# Fitting an antibody to a STAS-like domain

The surface this antibody covers is made mostly of loops. One stretch presents a glutamate and a pair of phenylalanines, while a neighboring glycine-rich stretch leaves its backbone accessible. Helices border the patch. The target is a STAS-like domain-containing protein from Alteromonadales, possibly just one domain of it.

Target sequence: MSEGIMEYKINLAKDFSEFPFGRYKDTDGEFTGEAFREDHLRPILIKIKSEDTLLIDLADVAIGIGSSFLNESFAGAVKKGYIDKESFLKILKIKCDDDLYEKEIKEYIIDATMNKNARS

The binder is an antibody Fv with a heavy chain (HC) and a light chain (LC).

Starting design: VH: EVQLLESGGGLVQPGGSLRLSCAASGFTISDYVSMWVRQAPGKGLEWVSGIGSYTGSTVYADSVKGRFTISRDNSKNTLYLQMNSLRAEDTAVYYCAYLRPPSGGRPLEYIWGQGTMVTVSS VL: DIQMTQSPSTLSASVGDRVTITCRASQSVNNNLAWYQQKPGKAPKLLIYKASTLQSGVPSRFSGSGSGTEFTLTISSLQPDDFATYYCQQLLNLFTFGQGTKVEIK

Structure prediction before any mutation:
């Protein structure tokens, strides 16, 4: 049985793209926040337990990561109901060279409301 | 010793095609984000296209999307830019460039070629 | 598309002067901004990345500041080797450059 504490890991650059940008697949290209949320975050978030962790490693992205991407990815997961904001803040760990992304991501999660702003 | 050699530039008529090459030695291009940057005569720098090291993700400036294709051949350590439907405003020196993020106190690495001239004129 | 606007376009200065160049982004790029020096016929040379981090081998008279939408490159005491054109570049999306600032001898 899978009884142990799970430590899930995603490396944004290596597992998804070095060029993450924008919100929606149909308007902003291939490597959007929607794509990352649906293809990488959702499969983990719908099964993650309160004692588990999810590490998002941003250190290998050679470029900046835009606010629209981060909002659609992380706040979008709360808005879609894949995880509630309190659970997400508990399990989420962000690895980067500075703490600016971590603060930004957590602020977006805190500000998210479920099912109110689909594709705003 | 790090060396970059761009080639494939020249004079071409509007609507024509060219393929630029950037052969690298002294480092492995698949460890870097690879890019093309251009500069029209007397003008500033314009980023054109990039291709990612891990996934091979490609991105293009709006001015070239649909006309230019970036690619690479890791076995030849060479970056390419296929340029189709060329216009007079594509006239520029084209640089290849390679970017690797800083890590553990190592500075950002940004390696530039010397450039190759593309002239689109009737 | 994130537009980068530099000012001034051209600057006349003497050796020893303090030189300030400004770069403004059309939307926030946080600290994802680089500064380059370019001399005629040469590829650009990276001076500063992450808005304020000096690249290895670049003289300490160069410094960068700012975040969000407004950024400044400063040369504290201009040297003969510093007469060149300077570009900012955002490294967030599509990596647009400013139009450049030419620093000329007065």
């Amino acid at each position: 049985m899978s009884e142990g504490i799970m430590e899930y890991k995603i490396n944004l650059a290596k597992d998804f793209s070095e060029f993450p940008f924008g919100r929606y697949k149909d308007t902003d290209g291939e490597f959007t926040g929607e794509a990352f949320r649906e293809d990488h975050l959702r499969p983990i978030l719908i099964k993650i337990k309160s004692e588990d962790t999810l590490l998002i490693d941003l250190a290998d992205v050679a470029i900046g990561i835009g606010s629209s991407f981060l909002n659609e990815s992380f706040a979008g997961a709360v808005k879609k109901g894949y995880i509630d904001k309190e659970s997400f803040l508990k399990i989420l760990k962000i690895k980067c060279d500075d703490d600016l992304y971590e603060k930004e991501i957590k602020e977006y999660i805190i500000d998210a409301t479920m099912n109110k702003n689909a594709r705003s | 010793e790090v060396q970059l050699l761009e080639s494939g530039g020249g004079l071409v008529q509007p609507g024509g095609s060219l393929r630029l090459s950037c052969a690298a030695s002294g480092f492995t291009i698949s460890d870097y984000v690879s890019m093309w940057v251009r500069q029209a005569p007397g003008k500033g720098l314009e980023w054109v296209s990039g291709i990612g090291s891990y996934t091979g993700s490609t991105v293009y400036a709006d001015s070239v999307k649909g006309r230019f294709t970036i690619s690479r051949d890791n076995s030849k350590n060479t970056l390419y830019l296929q340029m189709n439907s060329l216009r007079a405003e594509d006239t520029a020196v084209y640089y290849c460039a390679y970017l690797r993020p800083p890590s553990g106190g190592r500075p950002l690495e940004y390696i530039w070629g010397q450039g190759t001239m593309v002239t689109v004129s009737s | 598309d994130i537009q980068m606007t530099q000012s001034p376009s051209t600057l006349s200065a003497s050796v020893g002067d303090r030189v300030t160049i400004t770069c403004r982004a059309s939307q926030s790029v946080n600290n994802n901004l680089a500064w380059y020096q370019q001399k005629p016929g040469k590829a650009p040379k990276l001076l500063i990345y992450k808005a304020s981090t000096l690249q290895s081998g670049v003289p300490s008279r160069f410094s960068g500041s700012g975040s969000g939408t407004e950024f400044t490159l400063t040369i504290s005491s201009l040297q003969p080797d510093d007469f060149a054109t300077y570009y900012c570049q955002q490294l967030l999306n599509l990596f647009t450059f400013g139009q450049g600032t030419k620093v000329e001898i007065k």

Numbering runs sequentially along each chain, following no antibody scheme. Binder residues carry HC or LC, and all others belong to the target. Structures and binding effects alike are computed estimates, untested by experiment. Each mutant is built from, and compared with, the working design, meaning the best so far.

## 1. HC Y54Q and HC P102G

HC Tyr54, in CDR-H2, lies against Ala13, Lys14 and Glu18 and makes a backbone hydrogen bond with Glu18. HC Pro102, in CDR-H3, only grazes Asp97. Is binding preserved, improved or reduced with glutamine and glycine in their places?

The prediction is reduced binding, and the mutant cannot be placed reliably on the target. Losing the ring may cost packing, and glycine may loosen CDR-H3, but the effects cannot be separated.

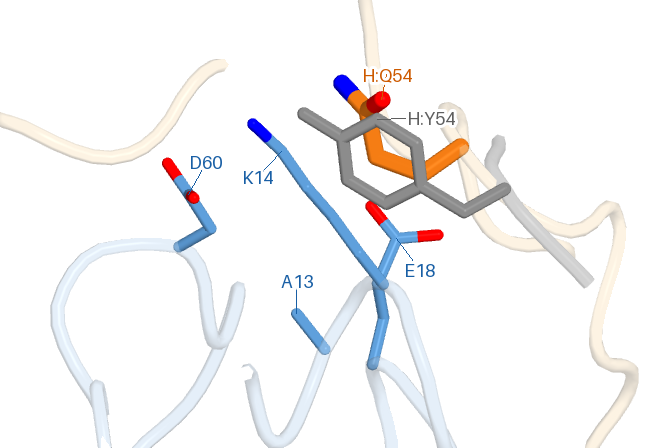
HC Y54Q near Ala13, Lys14, Glu18 and Asp60, with the old side chain gray, the new one orange and target residues blue. These views use one predicted model apiece and draw its polar contacts as dashes; the text counts only contacts that most of the models share.

## 2. HC Y54F

This swap removes only the hydroxyl from the ring resting on Ala13, Lys14 and Glu18. What happens to binding?

It probably stays level in the model. Phenylalanine keeps the packing and backbone hydrogen bond, and also touches Asp60, so the hydroxyl appears dispensable here. With no clear gain, the working design keeps tyrosine.

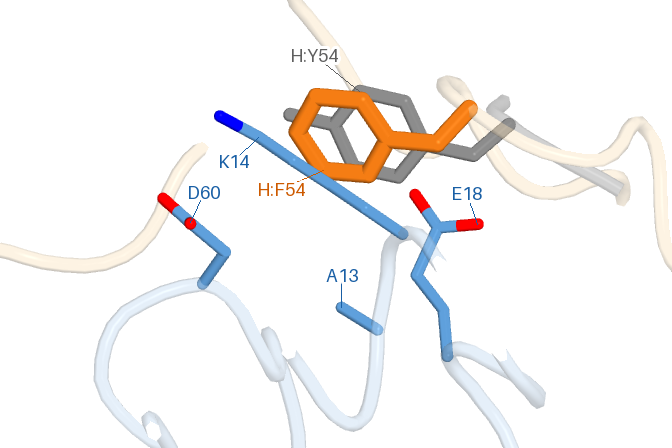
HC Y54F beside Ala13, Lys14, Glu18 and Asp60.

## 3. HC Y54G

Glycine removes the whole side chain that meets Ala13, Lys14 and Glu18. How well does the antibody bind now?

Less well, the prediction says, and no dependable pose emerges. Glycine can still form backbone hydrogen bonds, but the ring probably supplies needed packing and helps hold the loop in position.

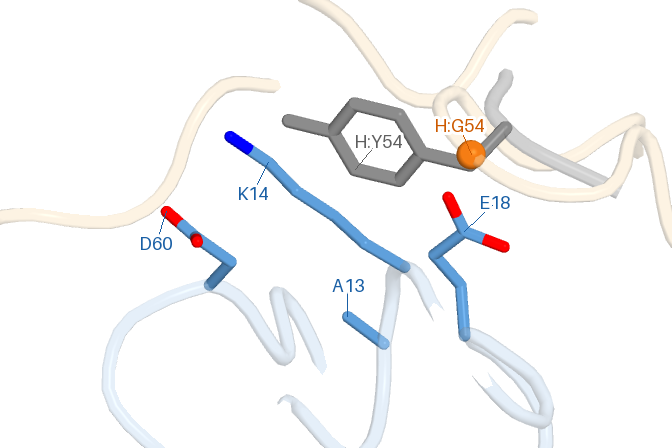
HC Y54G with Ala13, Lys14, Glu18 and Asp60.

## 4. HC V33R and LC L91I

HC Val33, in CDR-H1, touches Glu18 and Phe19. LC Leu91, in CDR-L3, hydrogen-bonds to Gly64, backbone to backbone. With arginine and isoleucine there, the mutant binds about as well as the working design: true or false?

False; predicted binding is far worse, and the pose is uncertain. Arginine might seem a partner for Glu18, but may be too long for valine's space. Isoleucine's branching near the backbone could also disturb CDR-L3.

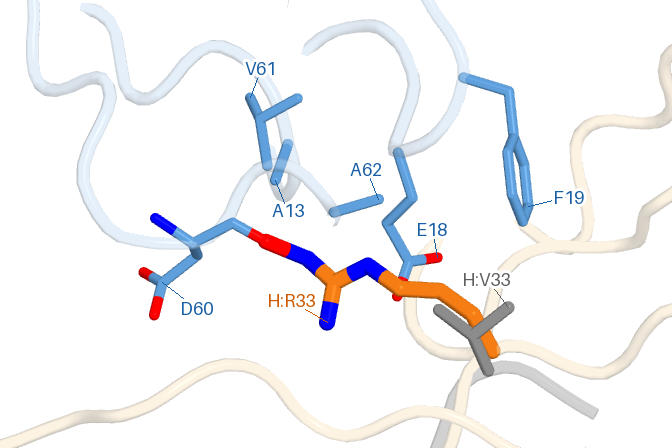
HC V33R amid Ala13, Glu18, Phe19, Asp60, Val61 and Ala62.

## 5. HC Y54K

Lysine replaces the ring lying on Ala13, Lys14 and Glu18. Does this preserve, improve or reduce binding?

Computed binding is reduced, with no trustworthy placement. Despite the acidic residues nearby, a flexible, charged chain seems a poor substitute for a flat ring, and Lys14 may repel it.

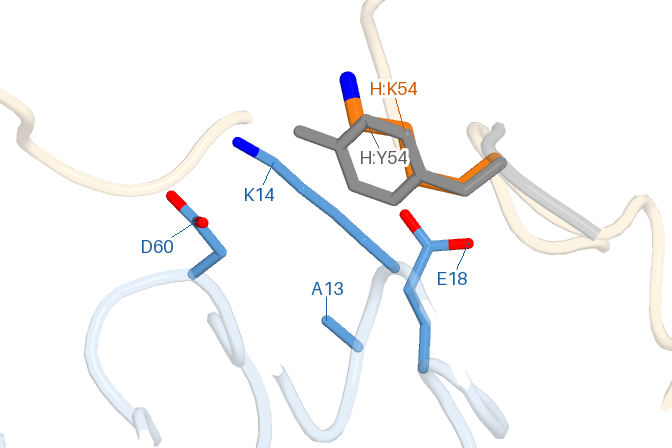
HC Y54K near Ala13, Lys14, Glu18 and Asp60.

## 6. HC L99R

HC Leu99, in CDR-H3, rests against Ala62. What happens to binding when it becomes arginine?

Binding is predicted to improve. Arginine hydrogen-bonds to the backbone of Ala62, which leucine's side chain cannot do, and this likely explains the gain. Elsewhere, LC Leu94 meets Phe21, while HC Pro101 loses its packing on Ala62 and LC Asn32 on Gly64. This mutant becomes the working design.

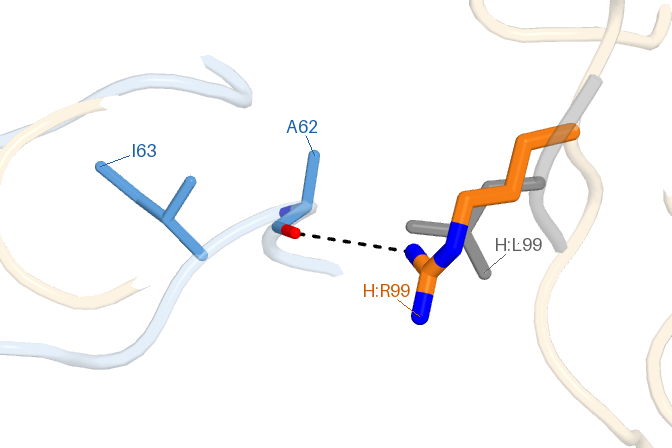
HC L99R beside Ala62 and Ile63.

## 7. HC T55S and HC S57I

In CDR-H2, HC Thr55 skims the stretch from Ala13 to Glu18, and HC Ser57 touches Ser17 and Phe31. After swaps to serine and isoleucine, respectively, how well does the antibody bind?

Probably less well, according to the model. HC Ser55 gains hydrogen bonds to Glu18, HC Ile57 adds Phe19, and LC Asn32 regains Gly64. However, HC Val33 loses Glu18 and LC Leu94 loses Phe21. Local gains may come at the expense of the wider fit.

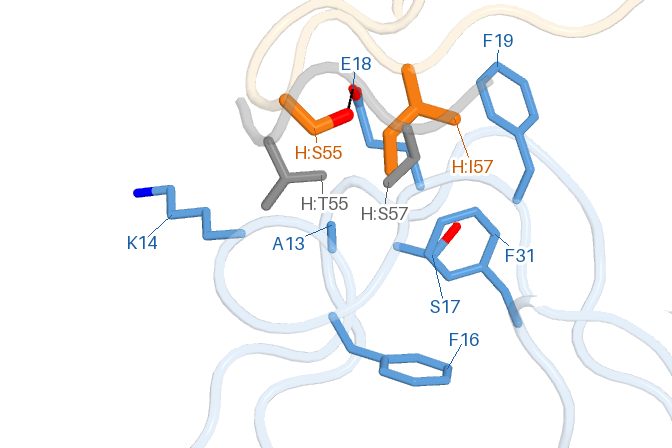
HC T55S and HC S57I with Ala13, Lys14, Phe16, Ser17, Glu18, Phe19 and Phe31.

## 8. LC L91Y and LC L92M

LC Leu91 bonds to the Gly64 backbone, and LC Leu92 lies along Gly64, Ile65 and Gly66. Is it true that tyrosine and methionine, respectively, leave binding about equal?

True, as predicted. LC Tyr91 keeps the backbone bond, while LC Met92 touches only Gly64. Both side chains seem tolerated, although opposing effects could cancel. The working design stays unchanged.

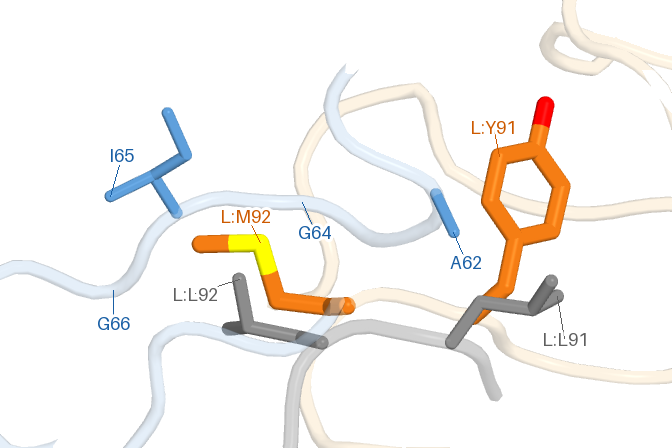
LC L91Y and LC L92M near Ala62, Gly64, Ile65 and Gly66.

## 9. LC L92W and LC L94I

LC Leu92 covers Gly64 through Gly66, and LC Leu94 touches Phe21. Is binding preserved, improved or reduced with tryptophan and isoleucine, respectively?

It is sharply reduced in the prediction, which finds no convincing pose. Tryptophan may be too bulky so close to the target's backbone, though the isoleucine could contribute.

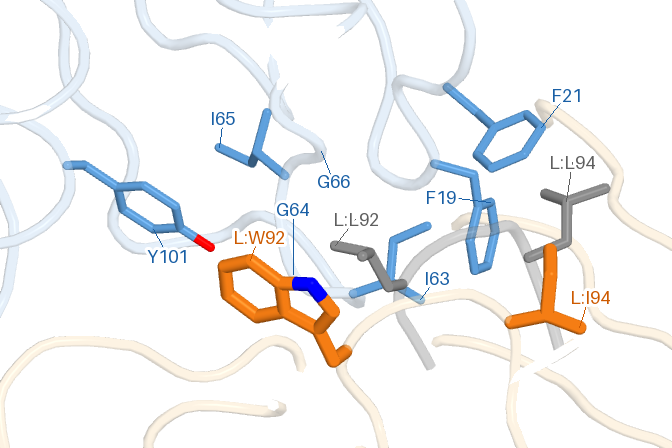
LC L92W and LC L94I with Phe19, Phe21, Ile63, Gly64, Ile65, Gly66 and Tyr101.

## 10. HC V59K and LC L91K

HC Val59 sits against Phe19 and Phe31, while LC Leu91 holds the Gly64 backbone. What happens to binding when both become lysine?

Modeled binding deteriorates. The backbone bond survives, and HC Lys59 trades Phe31 for Phe21. HC Arg99 adds packing on Ala62, but HC Val33 loses Glu18. Placing charge against a nonpolar patch is plausibly costly, though neither lysine is tested alone.

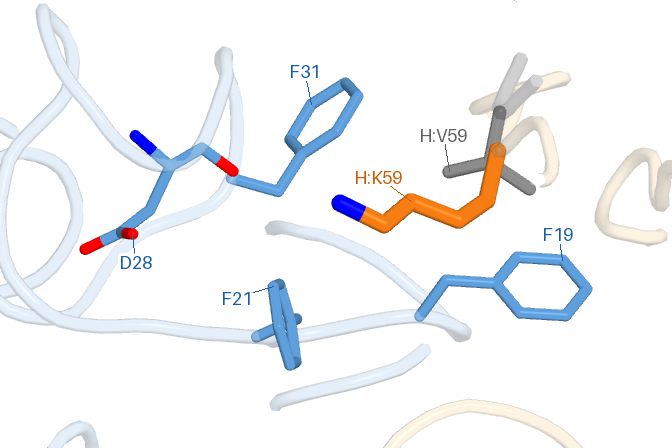
HC V59K among Phe19, Phe21, Asp28 and Phe31.

## 11. LC L94E and LC F95L

LC Leu94 touches Phe21, and LC Phe95 spans Phe19 and Ile63. With glutamate and leucine, respectively, how well does the antibody bind?

It is expected to bind less well. The glutamate finds no lasting contact, and the leucine keeps Ile63 but misses Phe19. Both swaps give up nonpolar contact with the target's rings, a likely source of the decline.

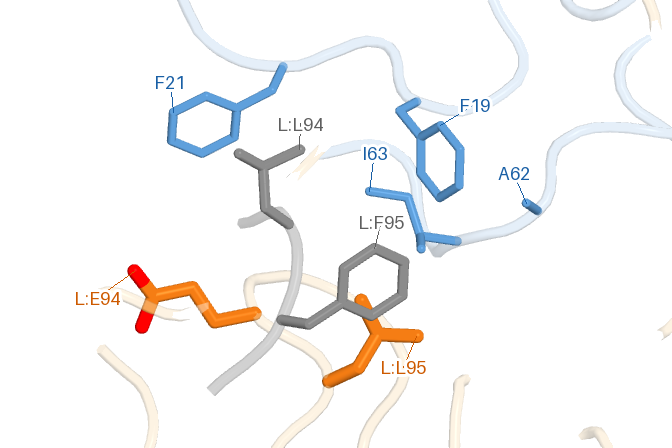
LC L94E and LC F95L near Phe19, Phe21, Ala62 and Ile63.

## 12. LC L92M and LC N93Y

LC Leu92 follows Gly64 through Gly66, and LC Asn93 touches Phe21. Methionine and tyrosine, respectively, leave binding about equal: true or false?

True, in the model. Methionine retains the glycines but loses Ile65, and tyrosine still meets Phe21. A ring at LC position 93 brings no evident advantage in this pairing, and neither swap is kept.

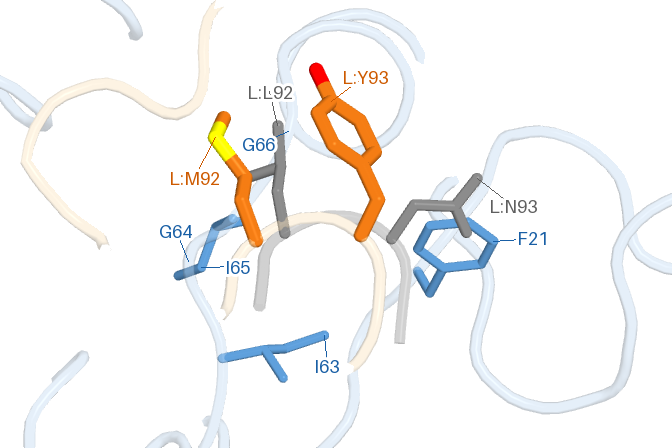
LC L92M and LC N93Y beside Phe21, Ile63, Gly64, Ile65 and Gly66.

## 13. LC F95Y

This swap adds a hydroxyl to the ring touching Phe19 and Ile63. Does it preserve, improve or reduce binding?

Predicted binding is reduced. Tyrosine keeps the same partners, while LC Leu94 loses Phe21 and LC Asn32 regains Gly64. The contacts do not fully explain this; perhaps the hydroxyl sits among nonpolar groups with nothing to bond to.

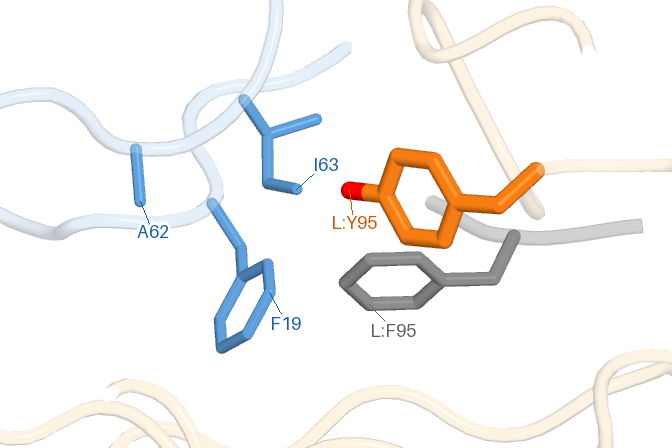
LC F95Y with Phe19, Ala62 and Ile63.

## 14. HC Y54R and LC L91P

HC Tyr54 covers Ala13, Lys14 and Glu18, and LC Leu91 bonds to the Gly64 backbone. What happens to binding with arginine and proline in their places?

Computed binding deteriorates greatly, and the pose shifts. Both backbone bonds persist, arginine forms a salt bridge with Asp60, and HC Thr55 and HC Gly56 bond to Glu18. Yet the packing on Ala13 and Lys14 disappears, HC Val33 and HC Ser53 lose contacts with Glu18, and HC Ser57 leaves Phe31. The new polar contacts apparently cannot compensate, and proline may also strain CDR-L3.

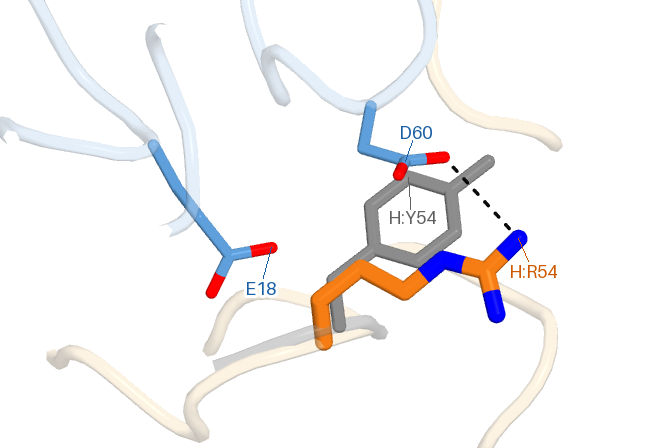
HC Y54R near Glu18 and Asp60, with the earlier binder superimposed on the mutant's pose.

## 15. HC G50F and LC L92F

HC Gly50 just brushes Phe19, and LC Leu92 lies along Gly64 through Gly66. After both become phenylalanine, how well does the antibody bind?

Far less well, by prediction, with no reliable arrangement of the complex. A ring may not fit where glycine stood. The result also echoes the tryptophan mutant at LC position 92, although both cases involve another swap.

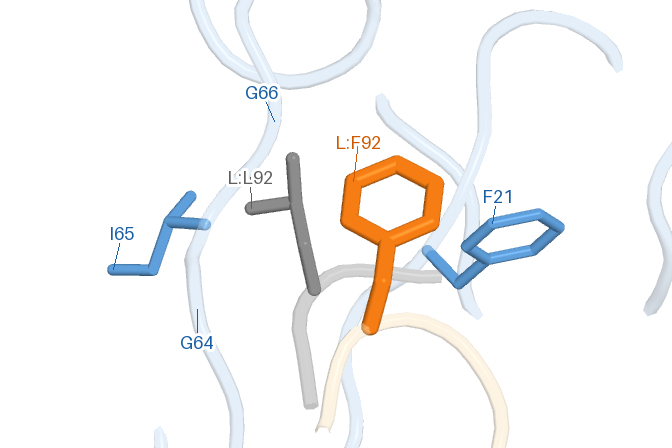
LC L92F beside Phe21, Gly64, Ile65 and Gly66.

## 16. HC S53N and HC T58A

HC Ser53 hydrogen-bonds to Glu18 through backbone and side chain, while HC Thr58 only grazes Phe31. Is it true that asparagine and alanine, respectively, leave binding about equal?

False; the mutant is predicted to bind better. Asparagine keeps just the backbone bond, and alanine remains peripheral. The unchanged HC Thr55 now packs against Glu18 and hydrogen-bonds to it. The loop may sit more favorably, but similar bonds appeared in mutants 7 and 14, so they cannot be the whole explanation. Both swaps enter the working design.

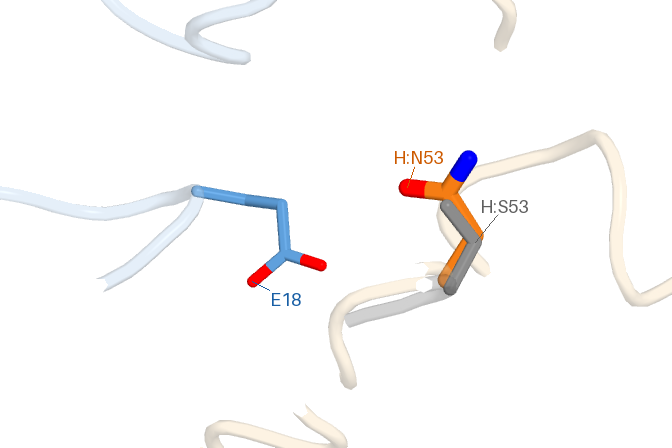
HC S53N beside Glu18.

## 17. LC N32Y and LC L91Y

LC Asn32, in CDR-L1, now makes only faint contact with Gly64 and Tyr101. LC Leu91 bonds to the Gly64 backbone. Is binding preserved, improved or reduced when both become tyrosine?

It improves in the prediction. LC Tyr32 lies against Gly64 and Tyr101 and hydrogen-bonds to the latter. LC Tyr91 keeps the backbone bond and adds Ile63, while HC Tyr54 gains a hydrogen bond to Asp60. The rings probably fill space left open before. LC L91Y brought no gain in mutant 8, but its partner and background differed, so credit stays shared. Both swaps are kept.

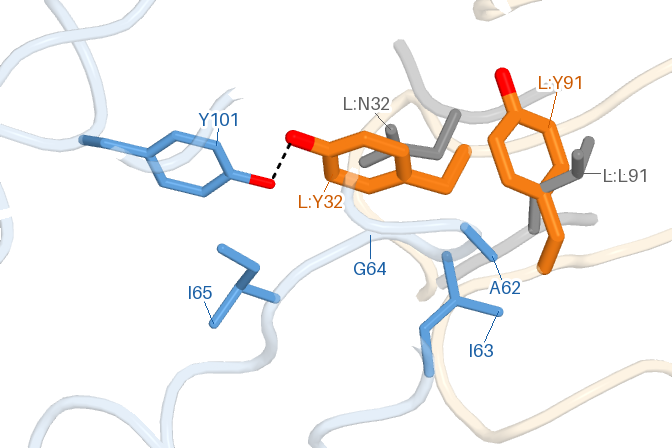
LC N32Y and LC L91Y with Ala62, Ile63, Gly64, Ile65 and Tyr101.

## The resulting design

The best design overall carries HC S53N, HC T58A, HC L99R, LC N32Y and LC L91Y.

Final sequence: VH: EVQLLESGGGLVQPGGSLRLSCAASGFTISDYVSMWVRQAPGKGLEWVSGIGNYTGSAVYADSVKGRFTISRDNSKNTLYLQMNSLRAEDTAVYYCAYRRPPSGGRPLEYIWGQGTMVTVSS VL: DIQMTQSPSTLSASVGDRVTITCRASQSVNNYLAWYQQKPGKAPKLLIYKASTLQSGVPSRFSGSGSGTEFTLTISSLQPDDFATYYCQQYLNLFTFGQGTKVEIK

Its predicted binding is far better than that of the starting design. The interface is modeled with confidence and includes a salt bridge between LC Lys50 and Asp98.

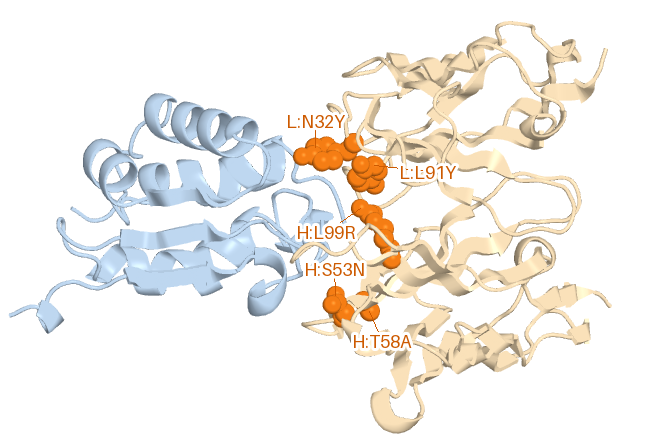
The final complex, with the target pale blue, the binder pale orange and side chains that differ from the start as orange spheres.

## What this target wants

Around Ala13, Lys14 and Glu18, the predictions favor an aromatic ring at HC position 54, with neighboring CDR-H2 residues hydrogen-bonding to Glu18. The patch formed by Phe19, Phe21 and Phe31 suits nonpolar partners: HC Val33, HC Val59, LC Leu94 and LC Phe95.

Along Ala62 through Gly66, they favor hydrogen bonds to the target's backbone from HC Arg99 and the main chain of LC position 91. Tyrosines together at LC positions 32 and 91 extend the packing, while LC position 92 accepts leucine or methionine.

The predictions argue against removing the ring at HC position 54 or adding a hydroxyl to LC Phe95. Less certainly, since the swaps came in pairs, they disfavor charges against the phenylalanine patch and large rings at HC position 50 or LC position 92. An added hydrogen bond or salt bridge appears worthwhile only when the surrounding fit holds.